# Side-chain replacements in a nanobody against a BolA-like protein

The nanobody covered a surface of the Nitrospirota BolA-like protein where helices lay beside a β-strand. The helices presented leucine, histidine, arginine and tyrosine side chains, while the strand offered hydrophobic residues and an open backbone edge.

Target sequence: MKSSVVQIAFGFPYALFSRKMITAEAVTAFIRQVFPDAAVTVIDKTGTQDHLIVRVTSGGFLGKNLLDRHRMVYQALAAPMKDGRIHALEITAKTPEEVNT

Starting nanobody sequence: QLQLQESGPGLVKPSETLSLTCTVSGGYSLSSDDFWGWIRQPPGKGLEWIGHIFKGAVTLYNPSLENRVTISVDTSKNQFSLKLSSVTAADTAVYYCARLTGGGGGGVVDAIDYRGQGTLVTVSS

Folding the sequences together gives this model.
């Protein structure tokens, strides 16, 4: 049996047939490891799933200035940034109170 | 020593795109842990933060401008840029590029660590 048939039996392996990219679900999971209460919106800016707009709403930003919020979101996504699954990232980081104003 | 130099046209017509470039020199990298940003000062008014980029790839914009602003980086030239679309006379200001740190009190403008000399951009017919 060829190795490609074994790979079919376990599903389609991303390393053989996909470029570096990330799903909205995976981005959300990374964010929620740091901000369990987060509401997360992920927009694929270019259609390539590696240039993203990520909007995060969390009570964890209360009392944090914008630079600290920027660092906190970057740190949550550092692994996919370092391994190339995210090439460019535009963020918004707000508390729930700030979203309705 | 850190040096920041703004460049670009000083006159932009209404409805067009304002485009500026900041060249970073003195041994500093745009991929560092610093924030690299744009601020502006309209005549007779205070400083307004426009936006910044972190790690050469992560941007955050002033919500009042976010629909019209793009900040991008060219790491090969150690440059970052500002594009502000659909300009009006209200966009006339001195524009500065800057390094920002997280120690300036409550506001982003208070976090300016170092800035360029600034360049006046006039929006006029």
């Amino acid at each position: 049996m060829k190795s490609s048939v074994v790979q079919i039996a376990f599903g389609f392996p991303y390393a053989l047939f996909s470029r570096k990219m990330i799903t909205a679900e995976a981005v959300t999971a990374f964010i929620r490891q740091v901000f369990p209460d987060a509401a997360v919106t992920v927009i694929d800016k270019t259609g390539t799933q590696d240039h993203l707009i990520v909007r995060v709403t969390s009570g964890g930003f209360l009392g944090k200035n914008l630079l600290d919020r920027h660092r906190m979101v970057y740190q949550a996504l550092a692994a996919p940034m370092k391994d190339g699954r995210i090439h460019a990232l535009e963020i918004t980081a707000k508390t729930p109170e700030e979203v309705n104003t | 020593q850190l040096q920041l130099q703004e460049s670009g046209p000083g006159l932009v017509k209404p409805s067009e795109t304002l485009s500026l470039t900041c060249t970073v020199s003195g041994g500093y990298s745009l991929s560092s842990d610093d924030f690299w940003g744009w601020i502006r000062q309209p005549p007779g008014k205070g400083l307004e933060w426009i936006g910044h980029i972190f790690k050469g790839a992560v941007t955050l914009y002033n919500p009042s401008l976010e629909n019209r602003v793009t900040i991008s980086v060219d790491t090969s030239k150690n440059q970052f840029s500002l594009k502000l679309s659909s300009v009006t006379a209200a966009d006339t200001a001195v524009y500065y590029c800057a390094r920002l740190t997280g120690g300036g009190g409550g506001g982003v403008v208070d976090a300016i660590d170092y800035r360029g000399q600034g360049t006046l951009v006039t929006v006029s017919s």

Residues are numbered sequentially along each chain, not by an antibody scheme, and belong to the nanobody unless labelled as the target's. All structures and outcomes here were predicted by computation, and none was measured in the laboratory. Each round altered the working design, the best one found up to that point.

Round 1. F54L/K55N/A111L changed two CDR2 residues and one in CDR3. F54 had rested against target H70, R71 and Y74, K55 against target Y74, and A111 had grazed target L67. The variant was a far poorer predicted binder and was dropped. It could not be placed reliably on the target, so no contacts explained the loss.

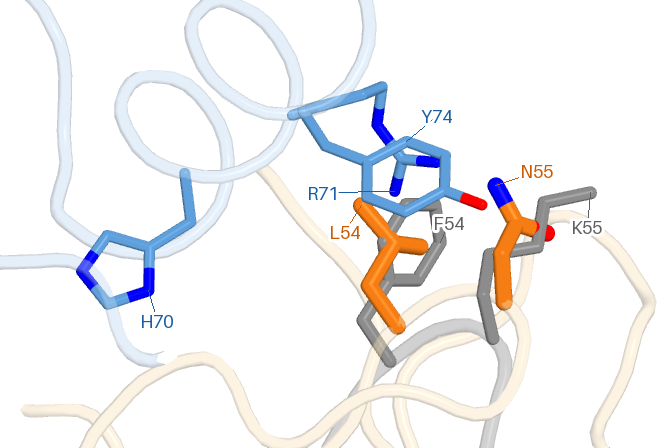
F54L and K55N near target H70, R71 and Y74, with old side chains gray, new ones orange and target residues blue. These views use one predicted model apiece and draw its polar contacts as dashes; a bond that most other predictions lack is treated as absent in the text.

Round 2. In L60F/G106S, the CDR2 leucine had touched target L66 and I91, while the CDR3 glycine had no lasting partner. The pair was computed to be favorable and entered the working design. F60 lay against target H70 and I91, S106 brushed target N65, and the T101 backbone gained a hydrogen bond to target R71. F54 and V58 lost contact with target H70. The larger ring may have bridged helix and strand better, although its effect was not separated from the serine's.

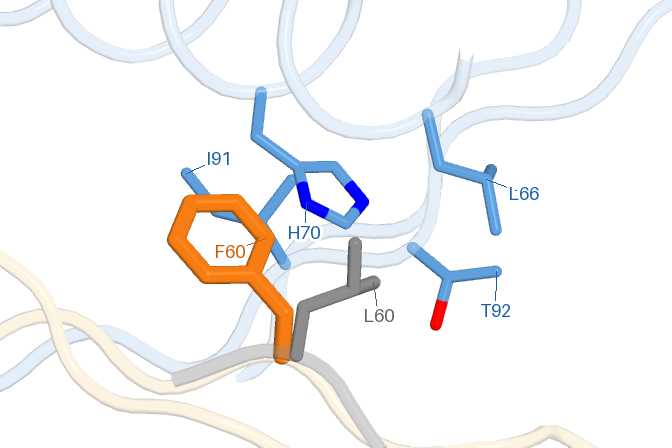
L60F among target L66, H70, I91 and T92.

Round 3. S31T/K55N/T101G involved all three CDRs. S31 had made no stable contact, K55 had leaned on target Y74, and T101 had bonded through its backbone to target R71. This poorer predicted binder was set aside. T31 stayed out of contact, N55 only skimmed target Y74, and G101 only skimmed target L67 and R71. A shorter side chain at 55 and a more flexible backbone at 101 plausibly loosened the hold on the helix.

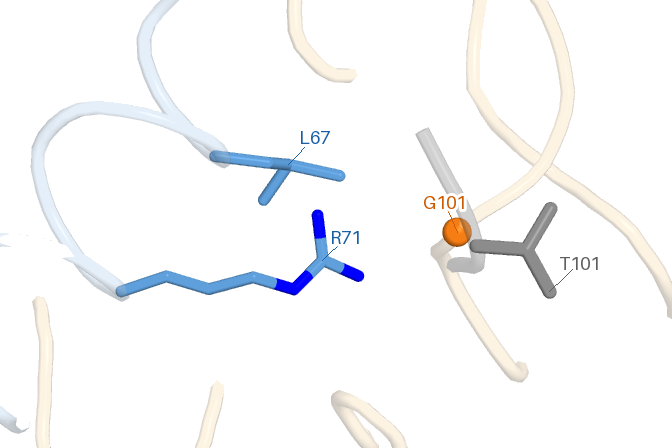
T101G beside target L67 and R71.

Round 4. A57Y/T59L altered the CDR2 stretch paired with the target strand. Both old residues had formed backbone hydrogen bonds with target L89; T59 also paired with target I91 and bonded its hydroxyl to the target L89 backbone. The replacements were computed to be strongly unfavorable and were discarded. No dependable complex emerged, but leucine's lack of a hydroxyl or crowding by tyrosine could have disturbed the pairing.

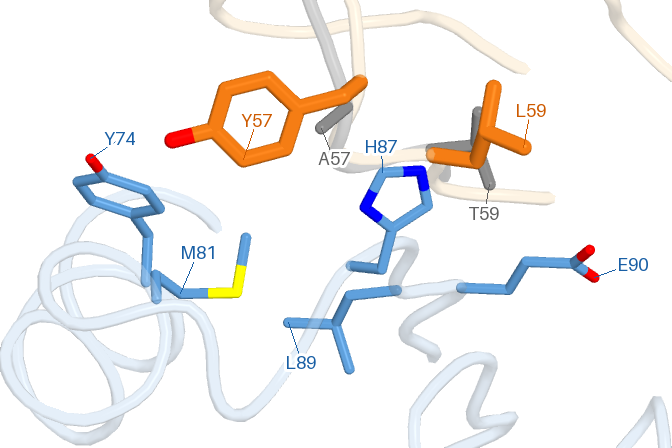
T59L and A57Y with target Y74, M81, H87, L89 and E90.

Round 5. F35N/V58F shrank one hydrophobic residue and enlarged another. F35 in CDR1 had covered target L67, H70 and R71, and V58 in CDR2 had nestled among target Y74, M81, L89 and I91. The result, a much poorer predicted binder, was not kept. Its position was uncertain; asparagine may have left the helix uncovered, or phenylalanine overfilled the valine's space.

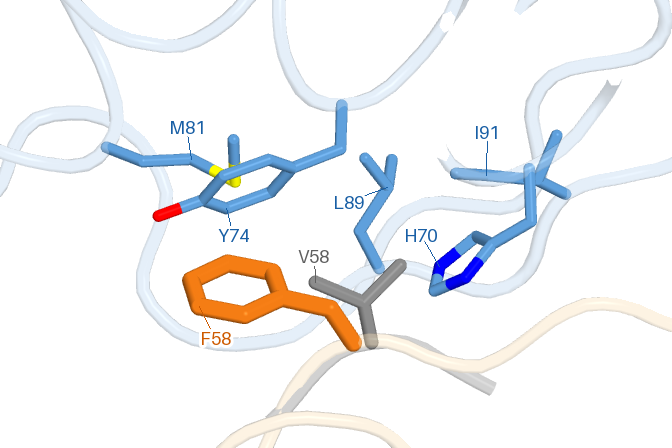
V58F amid target H70, Y74, M81, L89 and I91.

Round 6. F54W/T59M enlarged the ring resting on target Y74 and replaced the threonine bonded to target L89 and I91. It was computed to be highly unfavorable, and the working design stood. No binding geometry could be trusted. Methionine, like leucine, lacks the hydroxyl, though tryptophan's bulk could also have contributed.

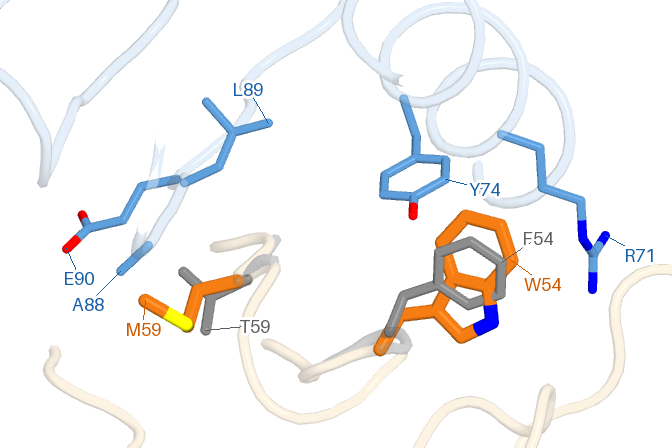
T59M and F54W near target R71, Y74, A88, L89 and E90.

Round 7. K55R/T101G exchanged the lysine lying on target Y74 and the threonine whose backbone bonded to target R71. The variant was a far poorer predicted binder and was rejected. It had no well-defined placement. Keeping a positive charge at 55 was apparently not enough alongside G101, but why the loss exceeded that of round 3 remained unexplained.

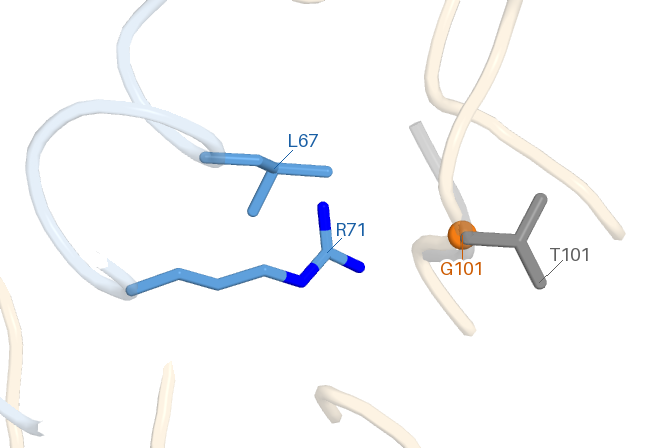
T101G with target L67 and R71.

Round 8. Before H52Y/S106E, the CDR2 histidine had touched target L67 and hydrogen-bonded to target H70, while the serine had brushed target N65. The combination was computed to be unfavorable and was left behind. Y52 kept both partners. E106 reached target L62 and G63 and formed a salt bridge with target R69, but sat near target E98. Repulsion between the glutamates, plus lost contacts from T101 to target R71 and V108 to target L66, may have outweighed the gains.

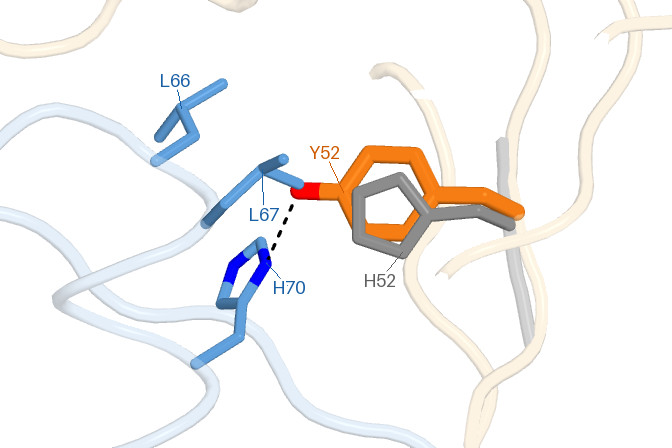
H52Y beside target L66, L67 and H70.

Round 9. H52S/F60L/Y61H made three CDR2 side chains smaller. H52 had engaged target L67 and H70, F60 target H70 and I91, and Y61 target E90. A much poorer predicted binder resulted and was dropped. No reliable arrangement was found. Since leucine at 60 had supported an interface in the starting design, the other replacements probably added to the damage.

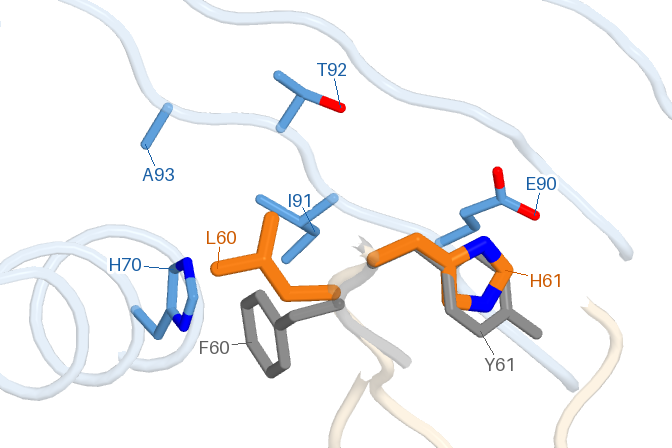
F60L and Y61H, overlaid on the working design's pose, with target H70, E90, I91, T92 and A93.

Round 10. T101Y/V108S changed two CDR3 residues, the first backbone-bonded to target R71 and the second resting on target L66. Computed to be strongly unfavorable, it was not adopted. The complex was ill-defined, but serine would cover a leucine poorly, and tyrosine might have displaced the loop.

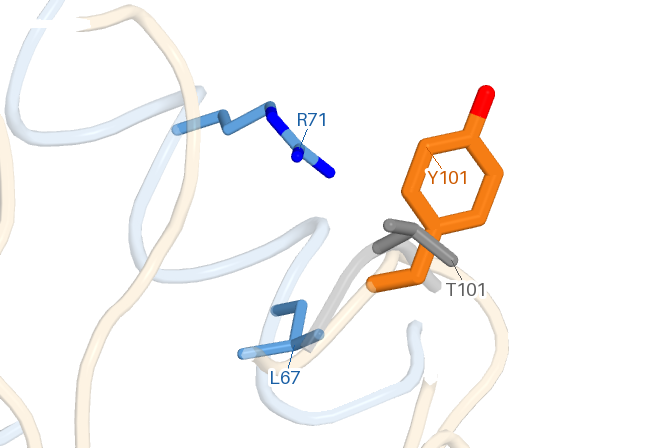
T101Y next to target L67 and R71.

Round 11. T59R/L100Y replaced the threonine paired with target L89 and I91 and a CDR3 leucine that had just reached target L67. This was a far poorer predicted binder, leaving the working design unchanged. With no credible placement to inspect, loss of threonine's hydrogen bond was again a suspect, as was the larger ring at 100.

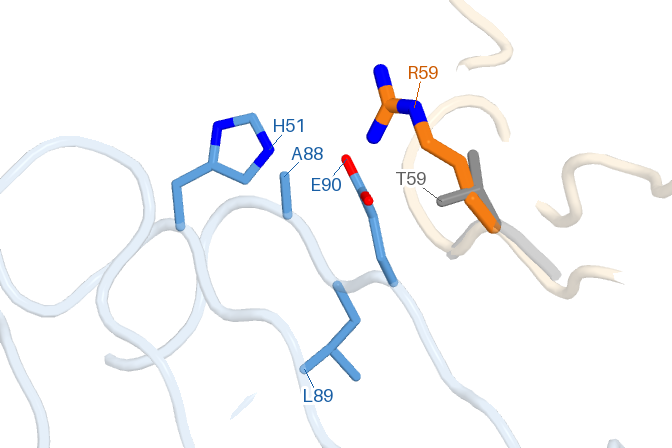
T59R near target H51, A88, L89 and E90.

Round 12. T59K/S106N altered the same strand-bonded threonine and the serine lightly touching target N65. The pair was computed to be very unfavorable and was discarded. Its contacts could not be established. Although target E90 lay nearby, a positive charge at 59 seemed no substitute for threonine, whose branched shape suits a β-strand.

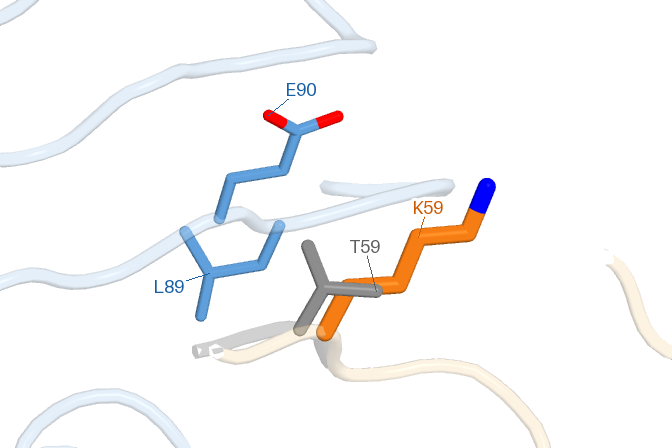
T59K beside target L89 and E90.

Round 13. In K55M/V108F, the lysine had lain along target Y74 and the valine against target L66. The variant was a much poorer predicted binder and went no further. It found no convincing position, despite both new residues being hydrophobic. Phenylalanine may have been too large, or the lysine's charge may have mattered.

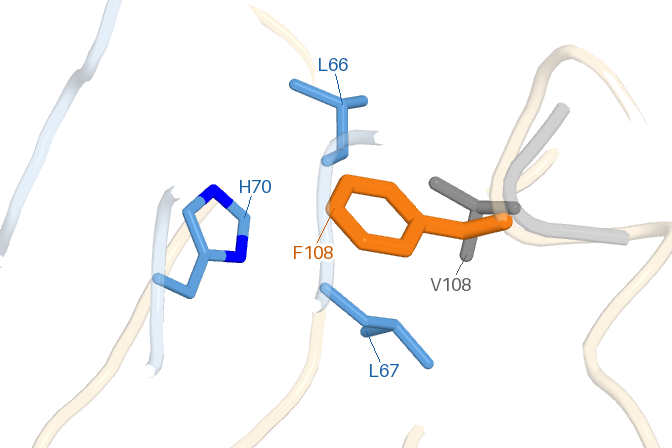
V108F, superimposed on the working design's pose, with target L66, L67 and H70.

Round 14. F54L/V108I/A111L changed residues that had contacted target Y74, L66 and L67, respectively. The set was computed to be favorable and was carried forward. L54 still met target Y74, I108 only grazed target L66, and L111 spread across target N65, L66 and L67. H52 gained contact with target L66, E66 with target R55, and the Y61 backbone paired with target I91; V58 lost target I91 and T101 its bond to target R71. Wider coverage by L111 was a plausible benefit. F54L and A111L had also appeared in round 1, suggesting that the loss there depended on K55N or the different surrounding sequence.

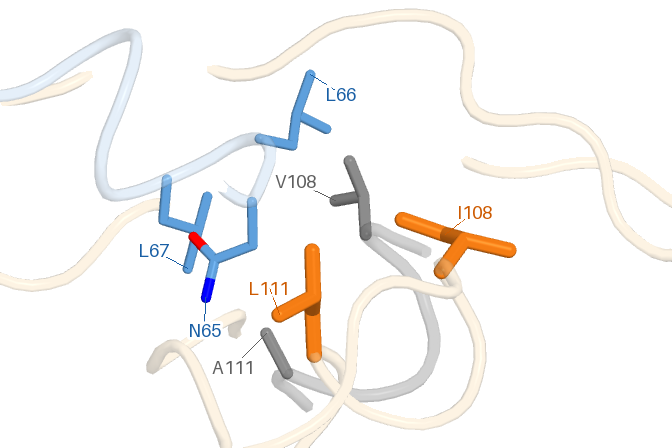
A111L and V108I with target N65, L66 and L67.

Round 15. F35R/T59P/G102E replaced the ring covering target L67, H70 and R71, the threonine paired with target L89 and I91, and a CDR3 glycine skimming target L67. This far poorer predicted binder was rejected. No trustworthy structure separated the possible causes: proline lacks the backbone NH used in strand pairing, and arginine could have repelled target R71.

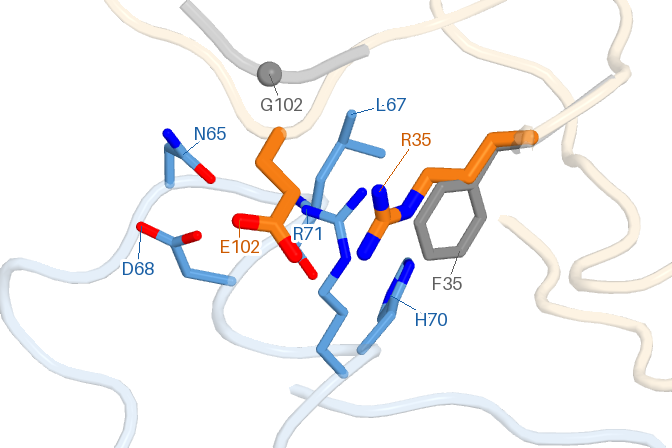
F35R and G102E, laid over the working design's pose, with target N65, L67, D68, H70 and R71.

Round 16. L30P/A57T changed a CDR1 leucine with no persistent target contact and the alanine backbone-paired with target L89. The variant was a better predicted binder and became the working design. P30 remained off the interface, T57 kept the pairing, and V58 regained target I91. However, Y61 lost its backbone bond to target I91, while E66 lost close packing with target R55 and T92 and approached the like-charged target E90. These mixed changes did not explain the gain; threonine's preference for strands or loop stiffening by proline might have helped.

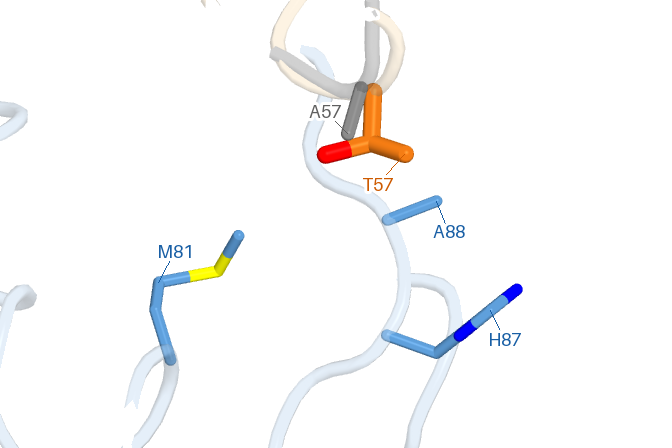
A57T near target M81, H87 and A88.

The best design overall carried L30P/F54L/A57T/L60F/G106S/V108I/A111L and was a far better predicted binder than the starting nanobody, with a confidently modelled interface.

Final sequence: QLQLQESGPGLVKPSETLSLTCTVSGGYSPSSDDFWGWIRQPPGKGLEWIGHILKGTVTFYNPSLENRVTISVDTSKNQFSLKLSSVTAADTAVYYCARLTGGGGSGIVDLIDYRGQGTLVTVSS

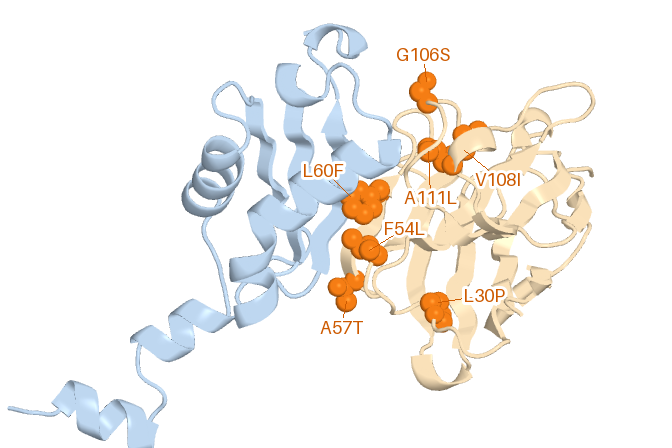
The final complex, with the target pale blue, the nanobody pale orange and side chains that differ from the start as orange spheres.

Against this target, the predictions favored a CDR2 backbone paired with target L89 and I91, using compact, branched residues: threonine at 57, valine at 58 and threonine at 59. Over the helical surface, they favored phenylalanine at 35 and 60, tryptophan at 49, a histidine at 52 bonded to target H70, leucine at 54 and lysine at 55 against target Y74, and leucines at 100 and 111 against target L67. Salt bridges from D33 to target R71 and from E66 to target R55 supplemented the modelled interface.

The predictions argued against replacing T59, K55 or T101, making position 35 polar, or putting aromatic rings at 57, 58 or 108. Every such variant fared worse, although each carried other replacements that may have shared the blame.